The binder covers a surface made mostly of loops on an AN1-type domain-containing protein from unclassified Chloroflexota. That surface offers two hydrophobic patches, along with lysines, asparagines and a histidine.

Target sequence: MALHCEKGLLPFSCREPVVEQCIYCGKHFCVKHGHVEKASCNNIICSRNYKRDRAFKERELWEEERRRVGLERNASNLCGSPECINEVYVACGHCEVLFCPNHVSRCTFSFNTYSRRTTTRVQGDITLCEACKPHLKEYKRDHYE

Starting minibinder, 81 residues: NRIEELEILAEMVREAARSGRFDVDTLDDLLETIADFLDVDQADILEDPYFDPDSPQAAARLIKRMLRKIDERIRRERERQ

Modelled complex:
């Protein structure tokens, strides 16, 4: 366990007391070399990873709130898209909120598979709302790969 | 003695450039060490919030920025003396 900050290069290495360990690089840092509240040091890569993780969490919270509102609207037979006055038509394959035809799309994909004697073209689709379209690649991975 | 330390920092950067090795750990250690010594934010030297450590072009730009900041400080220190 480090007793002093592990940042800096000889002969300029830091000697300050440790306040936290970075979750991204594992190095212990002092108050000058990181943020305890982020559990992240000021390293370029660690800061980038923190920002990416934060953006991902913010997106998850946004999607959760959007789903909650959409389901509330669905209880009144309204499309899950905010401010839409159309009636429900079909569920999004990812969030399960019901939408009208204008706020949902059938997303298709295809790829080849190879076996001993044949090449088979696989086709798939999923109906997604605009907010869930980024999840198409995840759906392909989880159900066809 | 401060000028001597700044010259050591500059040589460390030039050695990285001469070796042609741009691994992220080396660049990050240099940037952090230089920013600490100069008492500036790393972001003021990096000037690229989306820095790609795998890009040789981005690494080369960072090296030039570090040397520029060190040289600017050396000039300031010489003017004080």
């Amino acid at each position: 366990m480090a007793l002093h900050c592990e940042k800096g290069l000889l002969p300029f290495s830091c000697r300050e007391p440790v306040v936290e360990q970075c979750i991204y690089c594992g190095k212990h840092f002092c108050v000058k070399h990181g943020h305890v509240e982020k559990a992240s040091c000021n390293n370029i890569i660690c800061s980038r990873n923190y920002k990416r993780d934060r953006a991902f969490k913010e997106r998850e919270l946004w999607e959760e709130e959007r789903r909650r509102v959409g389901l509330e609207r669905n209880a009144s037979n309204l499309c899950g898209s905010p401010e839409c006055i159309n009636e429900v038509y079909v569920a999004c394959g990812h969030c399960e909120v019901l939408f009208c035809p204008n706020h949902v799309s059938r997303c298709t994909f295809s790829f080849n598979t190879y076996s001993r004697r044949t090449t088979t073209r696989v086709q798939g689709d999923i109906t997604l709302c605009e907010a869930c379209k980024p999840h198409l690649k995840e759906y392909k991975r989880d159900h066809y790969e | 003695n401060r000028i001597e330390e700044l010259e050591i920092l500059a040589e460390m950067v030039r050695e990285a450039a001469r070796s042609g090795r741009f691994d992220v750990d080396t660049l990050d250690d240099l940037l952090e060490t230089i920013a600490d010594f100069l008492d500036v934010d790393q972001a003021d030297i990096l000037e690229d919030p989306y820095f790609d450590p795998d890009s040789p072009q981005a690494a080369a730009r960072l090296i030039k920025r570090m040397l520029r900041k060190i040289d600017e400080r050396i000039r300031r220190e010489r003017e004080r003396q």

Binder helices 1 and 2 share the patch formed by target L9 and F12. Helix 2 also meets the target's polar K7, K27, H33 and N43, and the other patch at I44 and I45. All structures and shifts in binding described here come from computation, not experiment. Each step alters the best design so far, called the parent.

## Step 1: Q42K

Binder Q42, in helix 3, only grazes target N42 and I44. The change to lysine strengthens predicted binding. K42 hydrogen bonds to the backbone of target N42, probably because its long, flexible side chain brings a donor within reach. Binder E32 stops resting against target K7, but Q42K is carried forward.

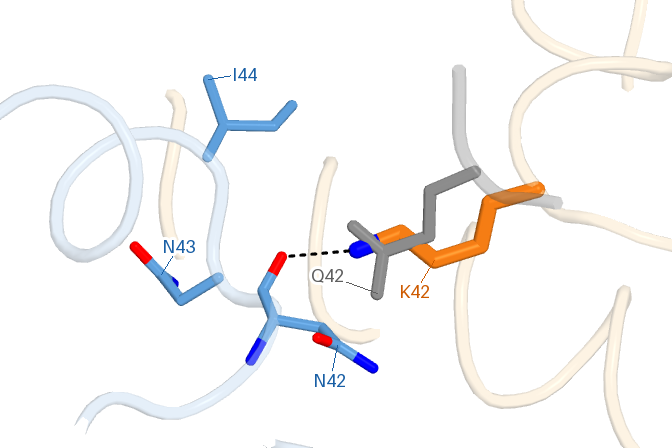
Q42K beside target N42, N43 and I44, with the old side chain in gray, the new one in orange and target residues in blue. In every panel, a dashed line is a polar contact in that particular model; the text goes by what most predictions agree on, which may be fewer bonds.

## Step 2: E5V+D29Q+F37A

Binder E5 (helix 1) and F37 (helix 2) lie against target F12, while D29 (helix 2) touches target L9 and forms a salt bridge with K27. In the model, this variant performs worse than the parent. V5 and Q29 keep their packing, but the salt bridge disappears and A37 falls short of target F12. Either loss could be responsible.

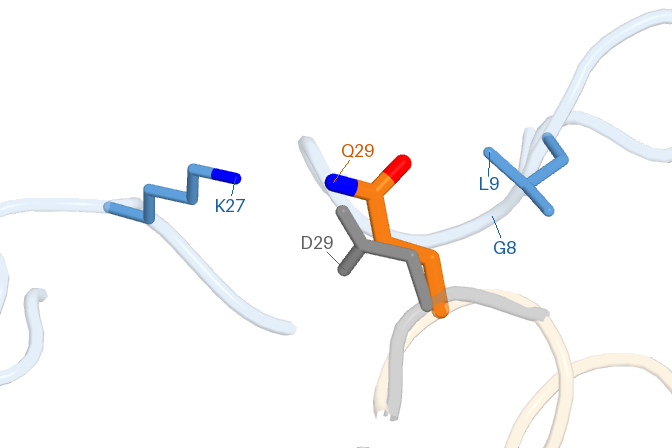
D29Q with target G8, L9 and K27.

## Step 3: D28M+D29T+F51L

In helix 2, binder D28 hydrogen bonds to target N43 and touches I44, and binder D29 meets target L9 and K27. The binder's loop residue F51 rests on target I44 and bonds to R48 through its own backbone. Together, the changes give a predicted affinity that is severely compromised. The binder can no longer be placed reliably, so its new contacts are unknown. Removing two neighboring carboxylates from their polar partners is one plausible cause.

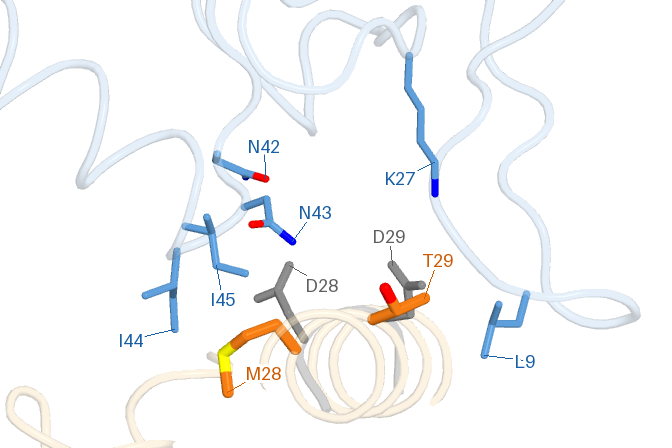
D28M and D29T with target L9, K27 and N42 through I45.

## Step 4: L9R+D36A

Binder L9, in helix 1, leans on target F12, and binder D36, in helix 2, hydrogen bonds to target H33. The pair of changes is a major setback for modelled binding. No dependable arrangement of the complex emerges. Arginine may bring an unwelcome charge into a hydrophobic cluster, and alanine cannot supply the bond to histidine, but the two effects cannot be separated.

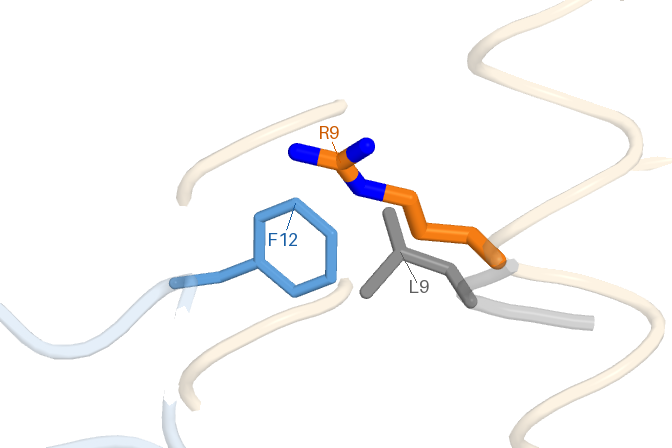
Binder change L9R next to target F12.

## Step 5: E32Q+F37Y

Along binder helix 2, E32 contacts target H33 and F37 contacts target F12. In silico, E32Q+F37Y should raise affinity. Both contacts survive, and Q32 adds a hydrogen bond to target N42. An amide can donate as well as accept, which may suit asparagine, although the tyrosine could also contribute. Both changes join Q42K in the parent.

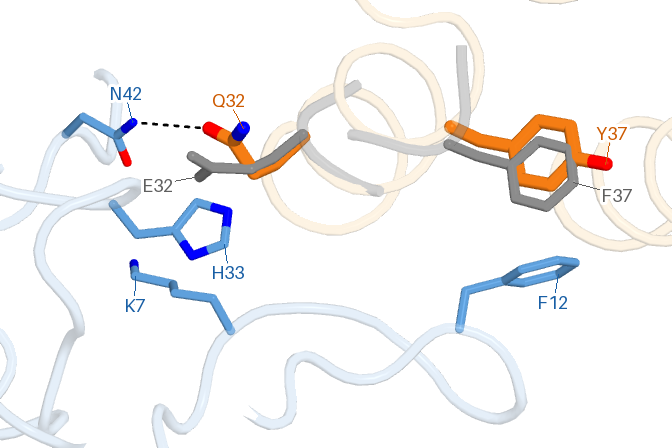
E32Q and F37Y with target K7, F12, H33 and N42.

## Step 6: I8T+D28E+K42F

Binder I8, in helix 1, touches target F12. Binder D28 hydrogen bonds to target N43 and the I44 backbone, and binder K42 to the target N42 backbone. This triple change weakens computed binding. T8 still reaches target F12, and E28 keeps the backbone bond but loses the one to N43. F42 lies against target N42 and I44 without bonding, and binder Q32 loses its bond too. Packing seems a poor substitute for hydrogen bonds around these asparagines.

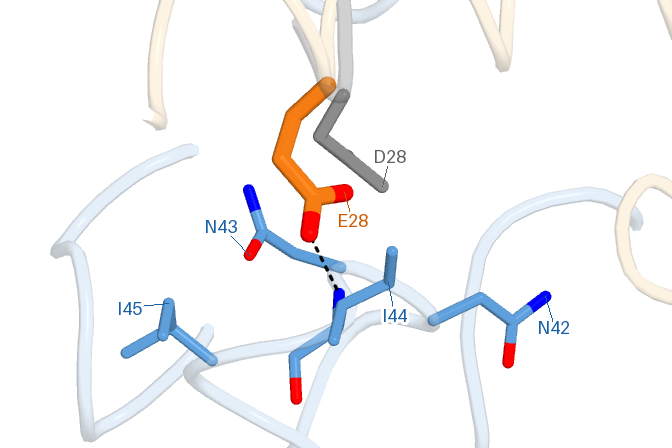
D28E with target N42, N43, I44 and I45.

## Step 7: R80A

Binder R80, near the end of helix 4, has no lasting contact with the target. The R80A variant is predicted to perform on par with the parent. Alanine makes no contact either, as fits a position away from the interface, and the change is not kept.

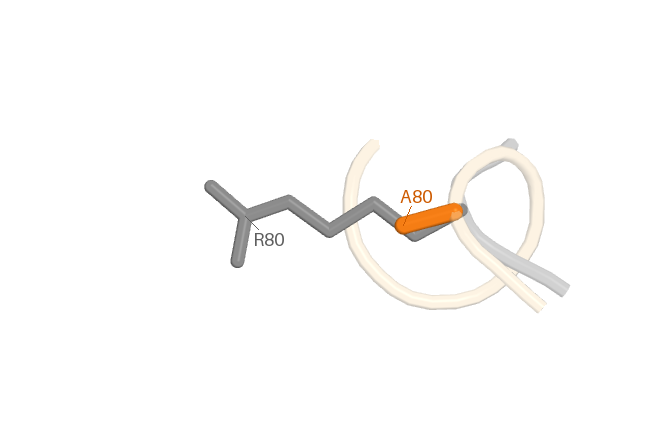
R80A, with no target residue near enough to show.

## Step 8: D25Y

Binder D25, in helix 2, hydrogen bonds to target N43. With tyrosine there, predicted affinity is conserved. The ring settles against target N43 and I45, but the hydrogen bond goes, as does the one from the binder's F51 backbone to target R48. Gains and losses may cancel, and the parent stays as it is.

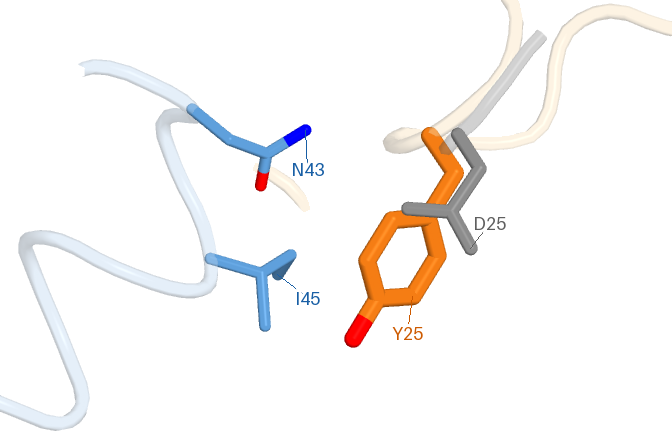
D25Y with target N43 and I45.

## Step 9: K64E

Binder K64 sits in helix 4 without a steady partner on the target. Reversing its charge is a neutral change for modelled binding. E64 is also out of contact, probably too distant for its charge to matter, and the parent keeps lysine.

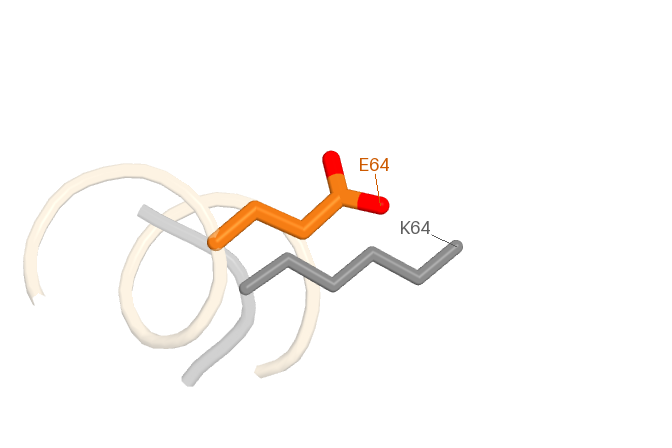
K64E, with no target residue in range.

## Step 10: V40L+D44E

Neither binder V40, in a loop, nor binder D44, in helix 3, engages the target. By computation, V40L+D44E should not alter affinity. Both replacements preserve the original chemistry and find no new partner, which likely explains the result. Neither is carried forward.

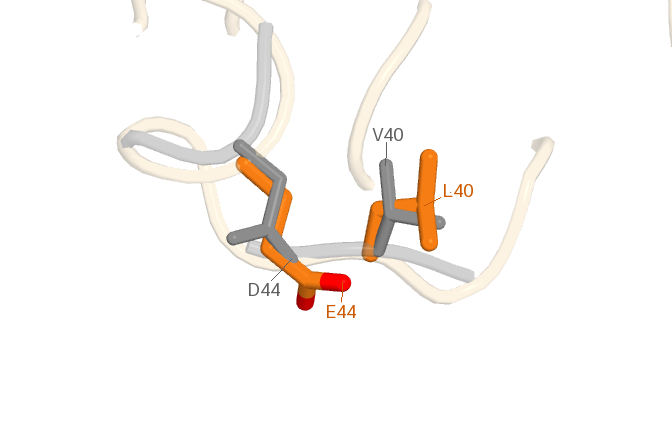
V40L and D44E, with no target residue close by.

## Step 11: D29E+K42R+K69L

In the current parent, D29 touches only target L9, K42 bonds to the target N42 backbone, and K69 in helix 4 makes no contact. Changing all three leaves predicted binding as is. E29 forms a salt bridge with target K27 and bonds to the G8 backbone, R42 retains lysine's bond, and binder P53 reaches target R48. The added contacts do not explain the flat result, and the parent stands.

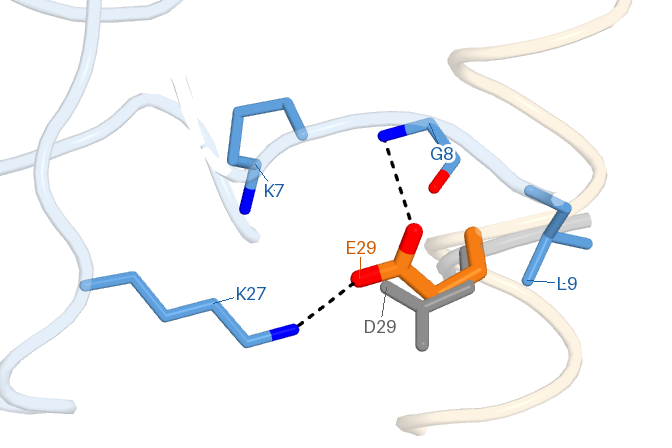
D29E with target K7, G8, L9 and K27.

## Step 12: G20T+V24A+D25Y

Binder G20 lies in a loop clear of the target. In helix 2, V24 touches target I45 and D25 hydrogen bonds to target N43. In the model, this variant performs better than the parent and replaces it. T20 makes no contact, A24 stays on target I45, and Y25 covers target C25, N43 and I45 while its backbone bonds to N43. Binder I8 gains target P11, and binder D29 gains a salt bridge to target K7 and a bond to N43, although binder F51 loses its bond to target R48.

Since D25Y alone is predicted to be neutral, the gain appears to need at least one of the other changes. The smaller A24 may let helix 2 seat more closely.

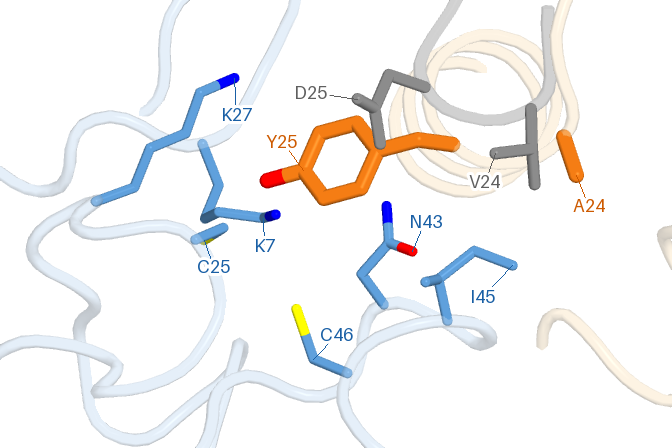
D25Y and V24A with target K7, C25, K27, N43, I45 and C46.

## Step 13: L9I+Y25W+K42R

Binder L9 touches target F12, binder Y25 covers target C25, N43 and I45, and binder K42 bonds to the target N42 backbone. With these changes, expected affinity is compromised. I9 keeps its contact and W25 extends to target C46, but the backbone bond to N43 is lost and R42 merely brushes the target. The contacts just gained by binder I8 and D29 vanish too. The bulkier ring may shift helix 2, though no single change is isolated.

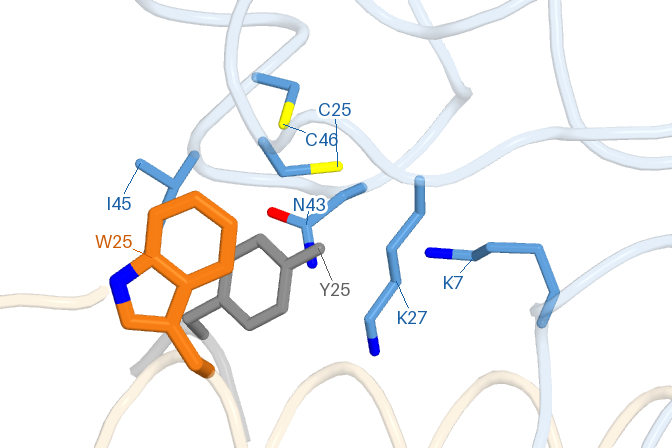
Y25W with target K7, C25, K27, N43, I45 and C46.

## Step 14: E5F+A24E+Q32M

Binder E5 rests on target F12 and binder A24 on target I45, while Q32 touches target H33 and bonds to N42. This combination is a large setback for predicted binding. All three new residues still touch the target, but M32 lacks the hydrogen bond. Binder Y25 also loses its bond to target N43, D29 its bridge to target K7, and I8 its contact with target P11. A weakened polar network and a charge beside hydrophobic I45 are both plausible causes.

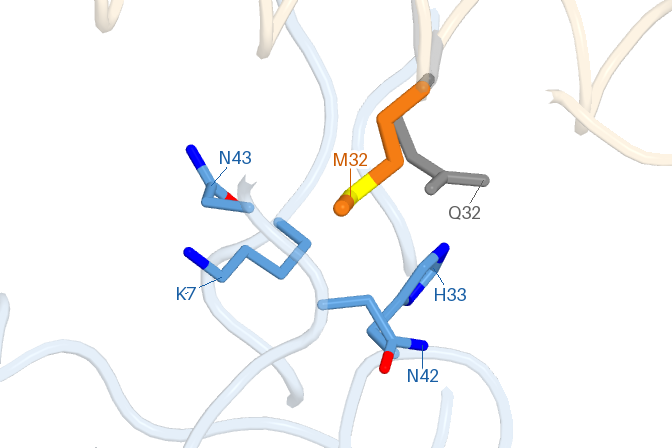
Q32M with target K7, H33, N42 and N43.

## Step 15: L9F

Binder L9 belongs to the cluster around target F12. In silico, L9F should sharply lower affinity. F9 still meets target F12, but binder I8 leaves target P11 and binder D29 loses its bond to target N43. As the only change, the ring accounts for the drop, probably by crowding the cluster and displacing the binder.

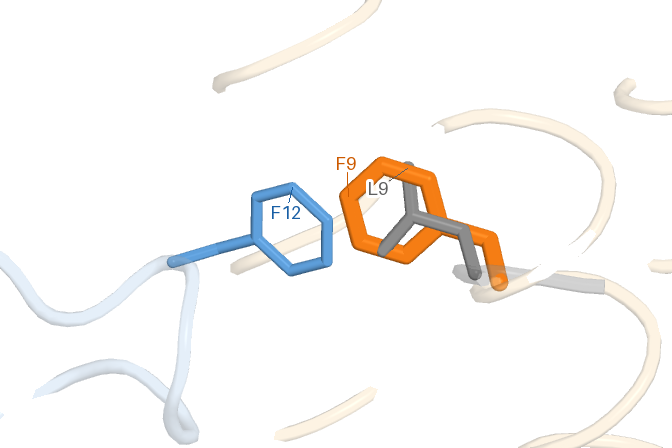
Binder change L9F next to target F12.

## Step 16: D28K+P53I

Binder D28 bonds to target N43 and the I44 backbone, and the binder's loop residue P53 lies on target I44 and I45. This double change greatly weakens predicted binding. The model settles on no trustworthy placement of the binder. Lysine cannot accept hydrogen bonds as aspartate does, and losing proline may loosen the loop, so either could be the cause.

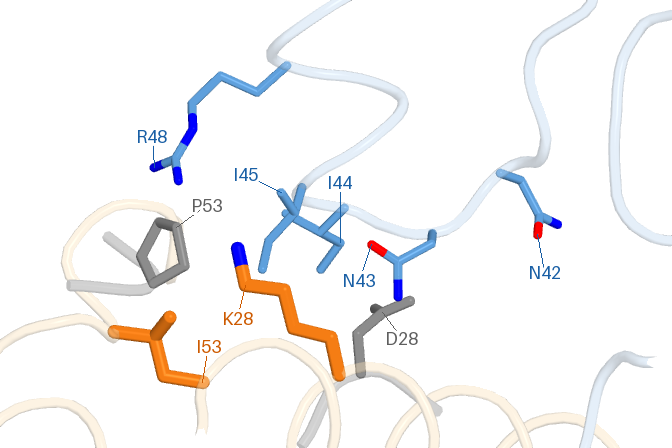
D28K and P53I with target N42 through I45 and R48.

## The resulting design and what the target favors

The best design comes from step 12 and carries G20T+V24A+D25Y+E32Q+F37Y+Q42K. It is predicted to bind far better than the starting design, with moderate confidence in the modelled interface.

Final sequence: NRIEELEILAEMVREAARSTRFDAYTLDDLLQTIADYLDVDKADILEDPYFDPDSPQAAARLIKRMLRKIDERIRRERERQ

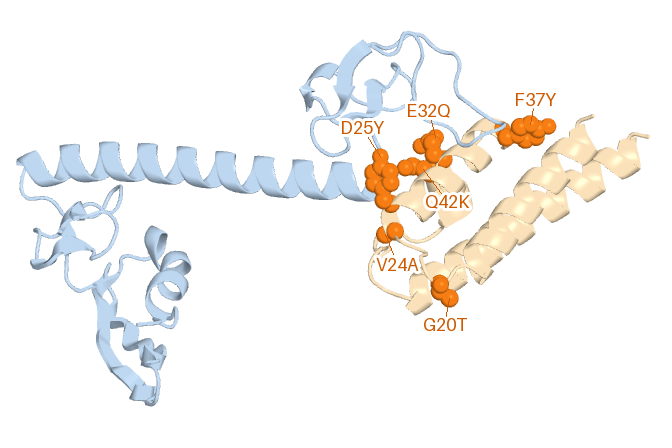
The whole final complex, with the target in pale blue, the binder in pale orange and side chains that differ from the start as orange spheres.

The predictions favor a snug, mostly hydrophobic cradle for target L9, P11 and F12, built from binder I8, L9, M12, L30, T33 and an aromatic residue at 37. Over target I44 and I45, they favor binder F51 and P53, with a small A24 beside Y25, a pairing tested only alongside T20.

For the target's polar residues, they favor well-placed hydrogen bonds and matching charges. Binder D28 serves target N43 and the I44 backbone, D29 pairs with target K7 and K27, and D36 bonds to target H33. The amide of binder Q32 and the amine of K42 both engage target N42.

The clearest thing to avoid is phenylalanine at binder position 9. Every variant replacing binder L9 or D28 is predicted to bind worse, though most carry other changes too. Trading hydrogen bonds at target N42 and N43 for bulk is also disfavored, while changes confined to positions off the interface make little predicted difference.